Q: What are the two sequences?

A: The target, a bacterial PTS EIIA type-2 domain-containing protein: MSMDLAKLLGEKRIISEMRSSSNQEAIKELINHLCENNFLPLEKKSETIRDLIKREDKTTTGIGSGVAIPHVNSDAVDSTLMIFGRSLEGIDFESIDNNPVNFVVLFLIPKCNDNKHLQTLATIARFFTKGDIRERLLNATSNTDILKVIETHNN

The starting binder, a nanobody numbered sequentially along its chain: EVQLQASGGGLVQAGGSLRLSCAASGSVLGVLQWAWYRQSPGKERELVAKSHFDKIYYADSVKGRFTISNDAAKNTVDLQMNSLKPEDTAVYYCNAALFSNPGGRVDIDNVWGQGTQVTVSS

Here is the predicted structure of the unmutated complex.
């Protein structure tokens, strides 16, 4: 199955300028945004944040090249729920290459997910680390522009 | 579970060459970073070479003599070691940061191989 990143990520699941400076703050900011926009039930907020932070504390999801992919399996979703955040100033995720993170791609994955979604996650992570994509995302001026970069290079 | 298996070590004369290989097995979805470390008796483990996507880094002590390369289709990394010196004698460890699917759940793991002895005689 080809990657369908644009369908996983809508305009309302994009924060074009995050306020966070640390991995825990970034997770809270992104989950709060999902709750505020009715993509995640409010009663699942605290548990989801706690699970994401627990996962992040185990091994950083700062995979290098300015990208972090916080993720957790959750019974709060029936299908993969994704949110993207950009920070031009950079966020400290304790990344494996010791660089700040400009792009945070957060995933909530249903516990009964199949292999296609798992392969998509790895492919999505590689997409955001490509140099041309990163430059175009850094230069984007709106959520619509960000989504367009993702749609144009969804391979 | 994901395991790294290193091979290719041995005894070699100074000026000789060896090629180390490391393979990842198990539920590997993709490797983000490969690294080779080495440890001599009584010293701390040191980074020798690292491959992170398109970026390659070498320790100054091996630059120009060692070459790291990987094969994404096979989930393997090699370290070609040329012009070996007695100072290169150490246990060499491969390390990977990778996506895995243990028990059907995607995760990022930092995994270490067992280590392989390289001995360079003068």
């Amino acid at each position: 199955m080809s990657m369908d990143l644009a369908k996983l990520l809508g305009e309302k699941r994009i924060i074009s300028e995050m306020r966070s400076s640390s991995n825990q703050e970034a997770i809270k900011e992104l989950i709060n945004h999902l709750c505020e926009n009715n993509f995640l039930p409010l009663e699942k907020k605290s548990e989801t944040i706690r699970d994401l932070i627990k996962r992040e504390d185990k091994t950083t999801t700062g995979i290098g090249s300015g990208v972090a992919i916080p993720h957790v399996n959750s019974d709060a979703v029936d299908s993969t729920l994704m949110i993207f955040g950009r920070s031009l100033e950079g966020i400290d995720f304790e990344s494996i290459d010791n660089n700040p993170v400009n792009f945070v791609v957060l995933f909530l994955i249903p516990k009964c997910n199949d292999n296609k979604h798992l392969q998509t996650l790895a492919t999505i992570a590689r997409f955001f680390t490509k140099g041309d994509i990163r430059e175009r995302l850094l230069n984007a001026t709106s959520n619509t522009d960000i989504l367009k970069v993702i749609e144009t290079h969804n391979n | 579970e994901v395991q790294l298996q290193a091979s290719g070590g041995g005894l070699v004369q100074a000026g000789g060459s060896l090629r180390l290989s490391c393979a990842a097995s198990g539920s590997v979805l993709g490797v983000l970073q490969w690294a080779w470390y080495r440890q001599s008796p009584g010293k701390e483990r040191e980074l020798v070479a690292k491959s992170h996507f398109d970026k390659i880094y070498y320790a100054d002590s091996v630059k120009g003599r060692f070459t790291i390369s990987n094969d994404a289709a096979k989930n393997t990394v090699d370290l070609q070691m040329n012009s070996l010196k007695p100072e290169d004698t150490a246990v060499y460890y491969c390390n990977a940061a990778l996506f895995s699917n243990p028990g059907g759940r995607v995760d990022i793991d930092n995994v270490w191989g067992q280590g392989t002895q390289v001995t360079v005689s003068s």

Q: Where is the site?

A: It spans the target's Thr59 to Ser65 loop, nearby Ile69, His71, Asn73 and Ile96, and helical stretches at Arg55 to Lys58 and Leu118 to Thr129. All structures and outcomes here are computed, with no lab measurement. Each mutant is compared with the parent, the best binder so far. The first parent has no reliable pose.

Q: Does glutamate in place of both Arg105 and Asp109, in CDR3, make a better binder?

A: No, it is predicted to be no different. Neither version docks convincingly, so there are no contacts to compare, and the parent stays.

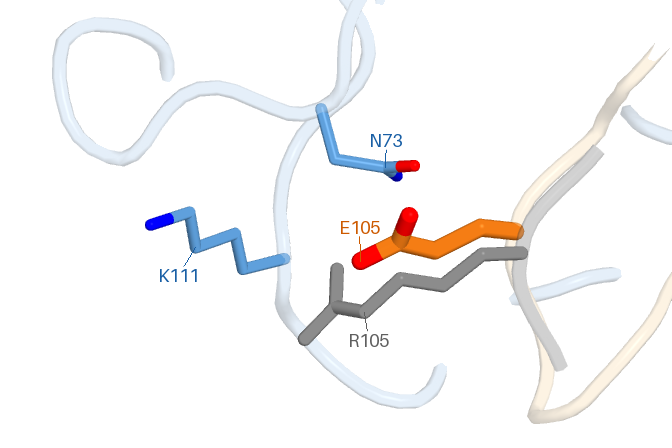
Glutamate in place of Arg105 near target Asn73 and Lys111, with the old side chain gray, the new orange and target residues blue. The close-ups each come from a single predicted structure, whose polar contacts are dashed; the text goes by what most predictions agree on, which may be fewer bonds.

Q: Does isoleucine in place of Leu32, in CDR1, gain or lose affinity?

A: It gains predicted affinity and becomes the parent. A credible pose appears, with Ile32 against target Ile63. Isoleucine branches closer to the backbone than leucine, which may help the loop settle there.

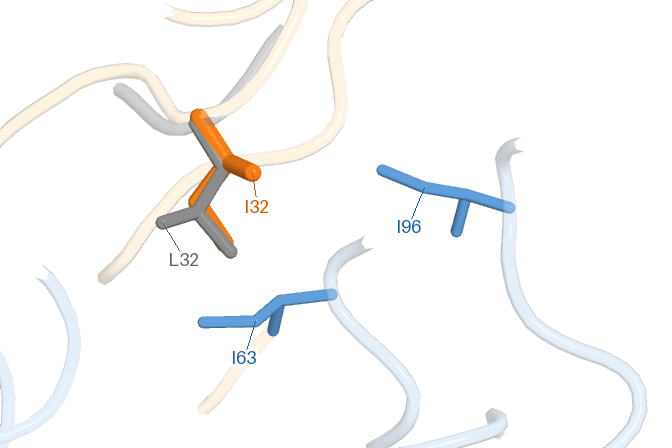
Isoleucine in place of Leu32, with target Ile63 and Ile96.

Q: With threonine in place of Gly30 in CDR1 and proline in place of Asp107 in CDR3, would binding get stronger?

A: No, predicted binding weakens sharply and the pose is lost. Gly30 has no stable contact, but Asp107 makes a salt bridge to target Arg55 and a hydrogen bond to His71. Proline's side chain can make neither, a plausible cause, though the mutations aren't separated.

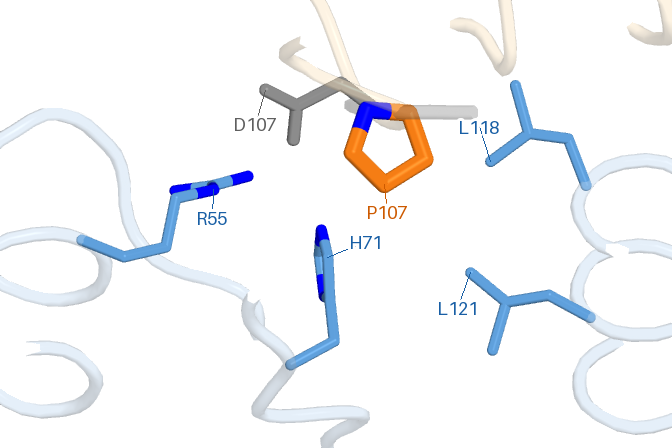
Proline in place of Asp107, with target Arg55, His71, Leu118 and Leu121.

Q: Is binding lower or higher with aspartate in place of Asn101 and alanine in place of Ile108, both in CDR3?

A: Far lower in the prediction, with no dependable pose. Asn101 only grazes target Leu118, whereas Ile108 rests on Thr61, Ile69 and His71. Alanine probably leaves that patch unfilled.

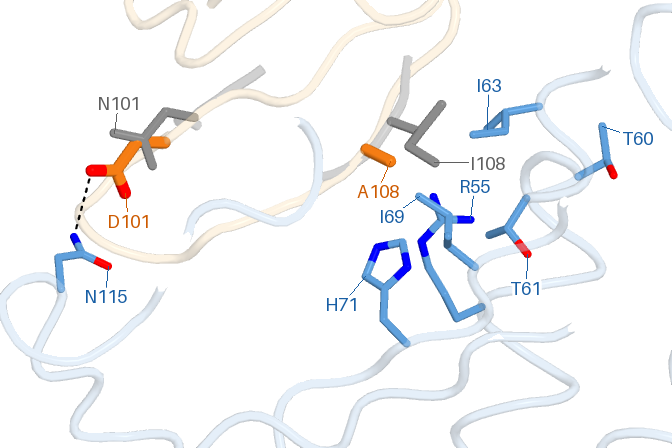
Alanine in place of Ile108 and aspartate in place of Asn101, with target Thr61, Ile69, His71 and Asn115.

Q: Do tryptophan in place of Phe99, in CDR3, and tyrosine in place of Ile108 improve the binder?

A: No, it is predicted to be much worse and no longer docks reliably. The parent's Phe99 lies against target Ile69, Ala122 and Ala125, and Ile108 also touches Ile69. Either larger side chain could crowd this surface.

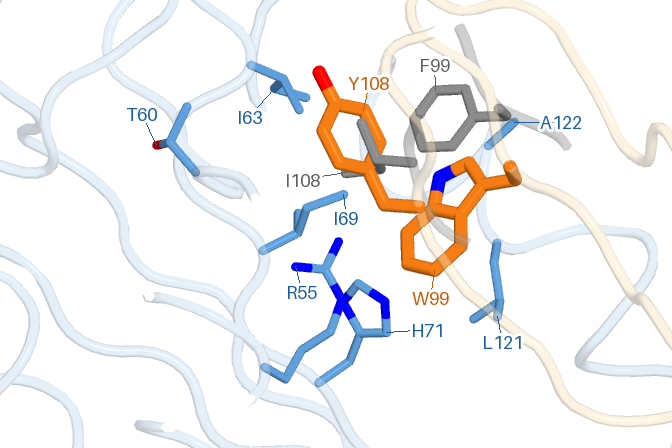
Tyrosine in place of Ile108 and tryptophan in place of Phe99, with target Ile69, His71, Leu121 and Ala122.

Q: What does tyrosine in place of Ala97, in CDR3, do to affinity?

A: Predicted affinity rises, making this the parent. Alanine hardly reaches target Ile96, while tyrosine covers Ile63 and Ile96 and hydrogen-bonds to the Thr60 backbone. A ring with a polar tip seems to suit these hydrophobic side chains beside exposed backbone. Elsewhere, binder Arg105 trades a hydrogen bond to target Asn73 for contact with Lys111.

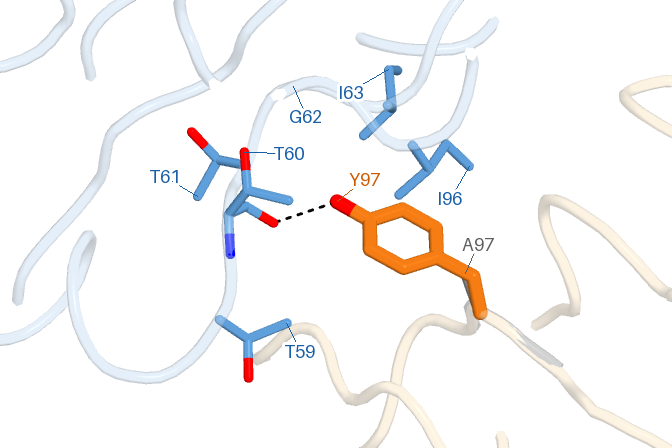
Tyrosine in place of Ala97, with target Thr60, Ile63 and Ile96.

Q: If the binder carried only aspartate in place of Asn101, would binding strengthen?

A: No, predicted binding stays about the same, and the parent is kept. Both residues lie against target Leu118. That points to Ala108 as the cause of the earlier collapse, although the parent has since changed.

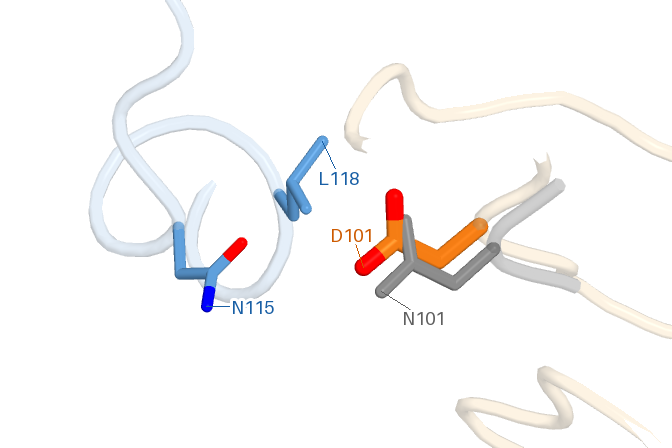
Aspartate in place of Asn101, with target Asn115 and Leu118.

Q: Is binding lower or higher with glycine in place of Ile32?

A: Neither; it is modelled as essentially the same, so Ile32 stays. Glycine gives up the contact with target Ile63, and binder His52 moves its hydrogen bond from the Ile63 backbone to Ser65. With Tyr97 now covering Ile63, the side chain at 32 may be dispensable.

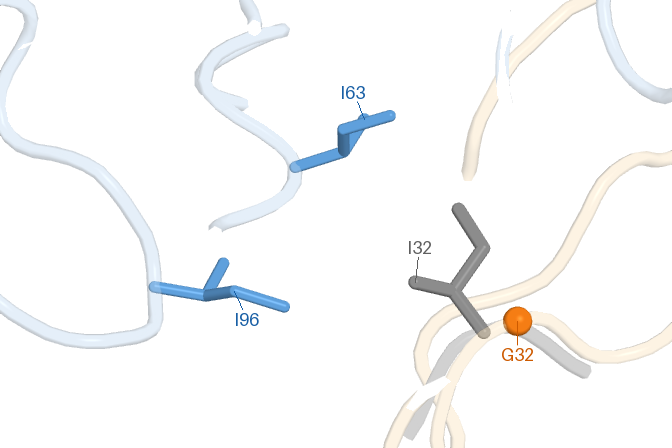
Glycine in place of Ile32, with target Ile63 and Ile96.

Q: Do arginine in place of Ile32 and glutamine in place of His52, in CDR2, make a better binder?

A: No, a worse one by prediction. Arg32 swaps packing on target Ile63 for a hydrogen bond to its backbone. Gln52 abandons histidine's bond to that backbone and its contact with Gly64, lying against target Asp97 instead. Binder Asp107 also loses a salt bridge to Lys58. Either mutation could be responsible.

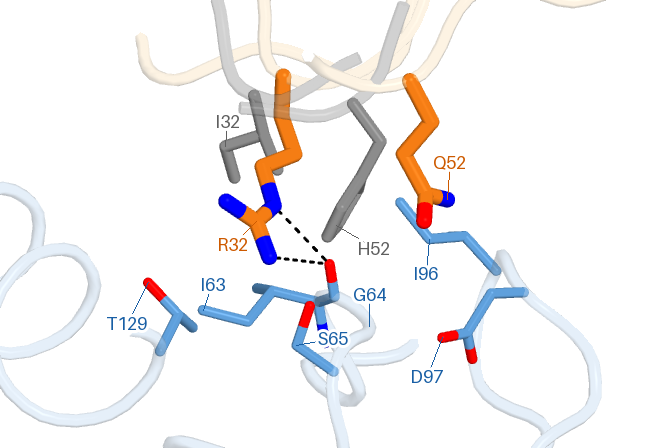
Glutamine in place of His52 and arginine in place of Ile32, with target Ile63, Gly64 and Asp97.

Q: Does histidine in place of Tyr97 gain or lose affinity?

A: It loses predicted affinity. Histidine still touches target Ile96, but both the Ile63 contact and the Thr60 backbone bond disappear. The smaller ring apparently cannot span the distance.

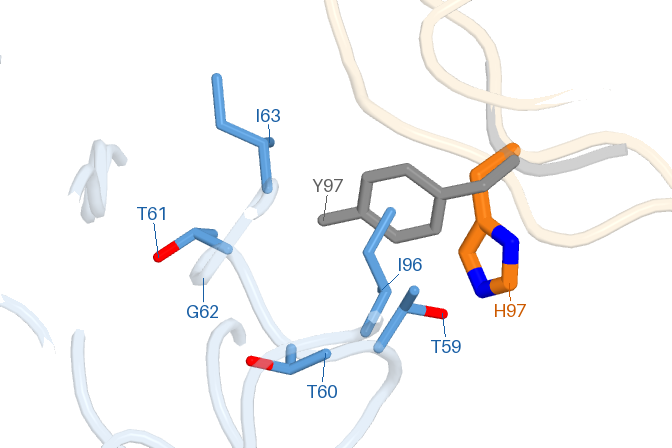
Histidine in place of Tyr97, with target Thr60, Ile63 and Ile96.

Q: Would threonine in place of Val106, in CDR3, strengthen binding?

A: No, it is expected to stay about level, and the parent stands. Similar in shape to valine, threonine keeps the contacts with target Leu118 and Leu121 and adds a hydrogen bond to the Leu118 backbone. That bond may only repay the cost of taking a hydroxyl out of water.

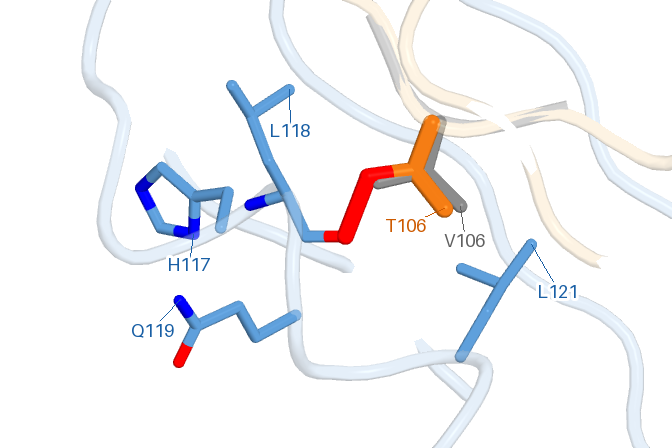
Threonine in place of Val106, with target Leu118 and Leu121.

Q: Is binding lower or higher with arginine in place of Lys50 and tryptophan in place of Phe53, both in CDR2?

A: Essentially the same in the prediction, so neither is kept. Lys50 only brushes target Asp97, and arginine finds no lasting partner. Phe53 touches target Ile63, Arg126 and Thr129, tryptophan only Thr129. The contacts don't explain why that costs so little.

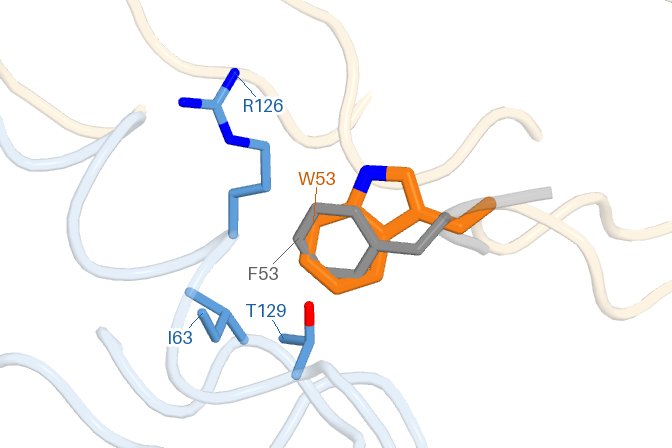
Tryptophan in place of Phe53, with target Ile63, Arg126 and Thr129.

Q: Do phenylalanine in place of Ile108 and asparagine in place of Asp109 improve the binder?

A: No, it is predicted to be worse. Phe108 keeps a backbone hydrogen bond to target Arg55 and contact with Thr61, but leaves Ile69 and His71 for Thr60 and Ile63. Binder Tyr97 loses its hold on those same two residues, suggesting the rings compete. Position 109 stays marginal, though its lost charge could also matter.

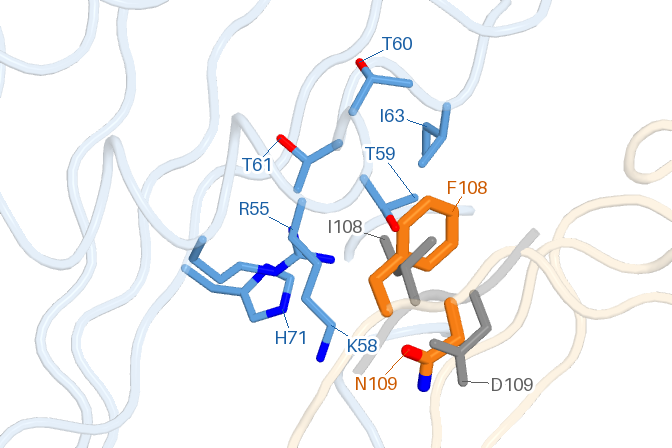
Phenylalanine in place of Ile108 and asparagine in place of Asp109, with target Lys58, Thr60, Ile63 and His71.

Q: Does the mutant with arginine in place of Gly30 and glutamate in place of Arg105 gain or lose affinity?

A: It gains predicted affinity and becomes the parent. Arg30 reaches target Ala122, where glycine offered nothing, though it sits near the like charge of Arg126. Glu105 keeps contact with target Asn73 but drops arginine's packing and backbone bond at Lys111. Binder Ile32 also leaves target Ile63. Added helix contact or less positive charge near Lys111 could help, but neither mutation is isolated.

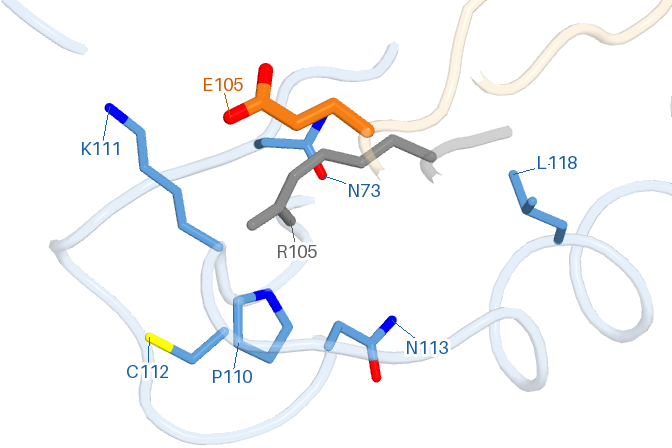
Glutamate in place of Arg105, with target Asn73, Lys111 and Asn113.

Q: With valine in place of Tyr97 and tyrosine in place of Glu105, would binding get stronger?

A: No, it is predicted to weaken. Tyr105 touches target Lys111 as well as Asn73, but Val97 keeps only Ile96, losing Ile63 and the Thr60 bond. This echoes histidine at 97, making that position the likelier cause.

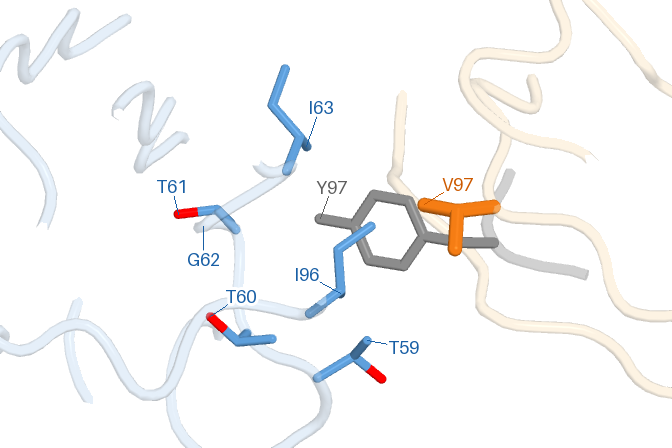
Valine in place of Tyr97, with target Thr60, Ile63 and Ile96.

Q: Is binding lower or higher with tyrosine in place of Phe53 and threonine in place of Asn101?

A: Higher in the prediction, and both carry forward. Tyr53 keeps target Arg126 and exchanges Ile63 and Ala125 for Thr129. Thr101 stays on Leu118 but loses asparagine's hydrogen bond to Asn115. In CDR1, Leu29 and Arg30 now engage target Gln119, Arg30 no longer sits close to Arg126, and Ile32 regains Ile63. The benefit may lie in this resettling, with neither mutation separable.

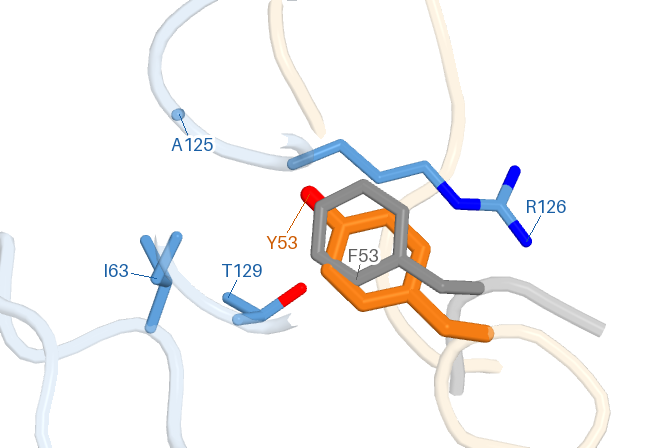
Tyrosine in place of Phe53, with target Ile63, Ala125, Arg126 and Thr129.

Q: Does glutamine in place of both Tyr53 and Asp109 make a better binder?

A: No, a far worse one by prediction. Gln53 merely skims target Ser65 and Thr129, where tyrosine lay on Arg126 and Thr129. Binder Leu29 loses target Leu118, and Arg30 loses Gln119 and Ala122. The ring may brace the binder against this helix. Position 109 makes little contact either way, but removing its charge near target Lys58 may contribute.

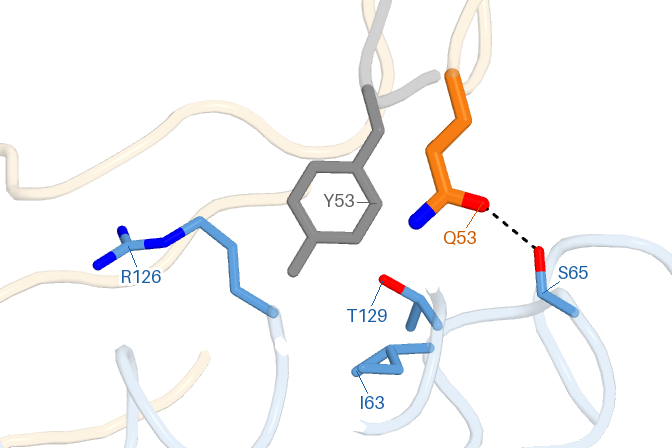
Glutamine in place of Tyr53, with target Ile63, Ser65, Arg126 and Thr129.

Q: Which design is best overall?

A: The last parent, carrying Arg30, Ile32, Tyr53, Tyr97, Thr101 and Glu105. It has a confident modelled interface and is predicted to bind far better than the start: EVQLQASGGGLVQAGGSLRLSCAASGSVLRVIQWAWYRQSPGKERELVAKSHYDKIYYADSVKGRFTISNDAAKNTVDLQMNSLKPEDTAVYYCNAYLFSTPGGEVDIDNVWGQGTQVTVSS

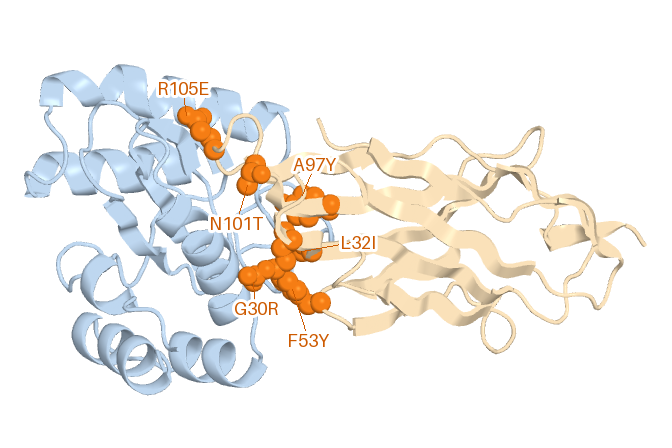
The final complex, with the target pale blue, the binder pale orange and side chains that differ from the start as orange spheres.

Q: What does this target want from a binder?

A: The predictions most clearly favor tyrosine at binder position 97, covering target Ile63 and Ile96 while bonding to the Thr60 backbone. They also support a CDR3 core of Phe99 against target Ile69, Leu121, Ala122 and Ala125, acidic Asp107 facing Arg55 and Lys58, and medium-sized Ile108 on Thr61, Ile69 and His71. That evidence comes from paired mutations, as does the case for His52 at the target's Ile63 backbone, an aromatic ring at 53 near Thr129, and Arg30 bonding to Gln119 and Thr123.

Positions 101 and 106 tolerate small polar substitutions, and 32 accepts glycine with Tyr97 present. The predictions argue against shorter side chains at 97 and, less directly, against proline at 107, alanine or rings at 108, extra bulk at 99, and glutamine at 52 or 53.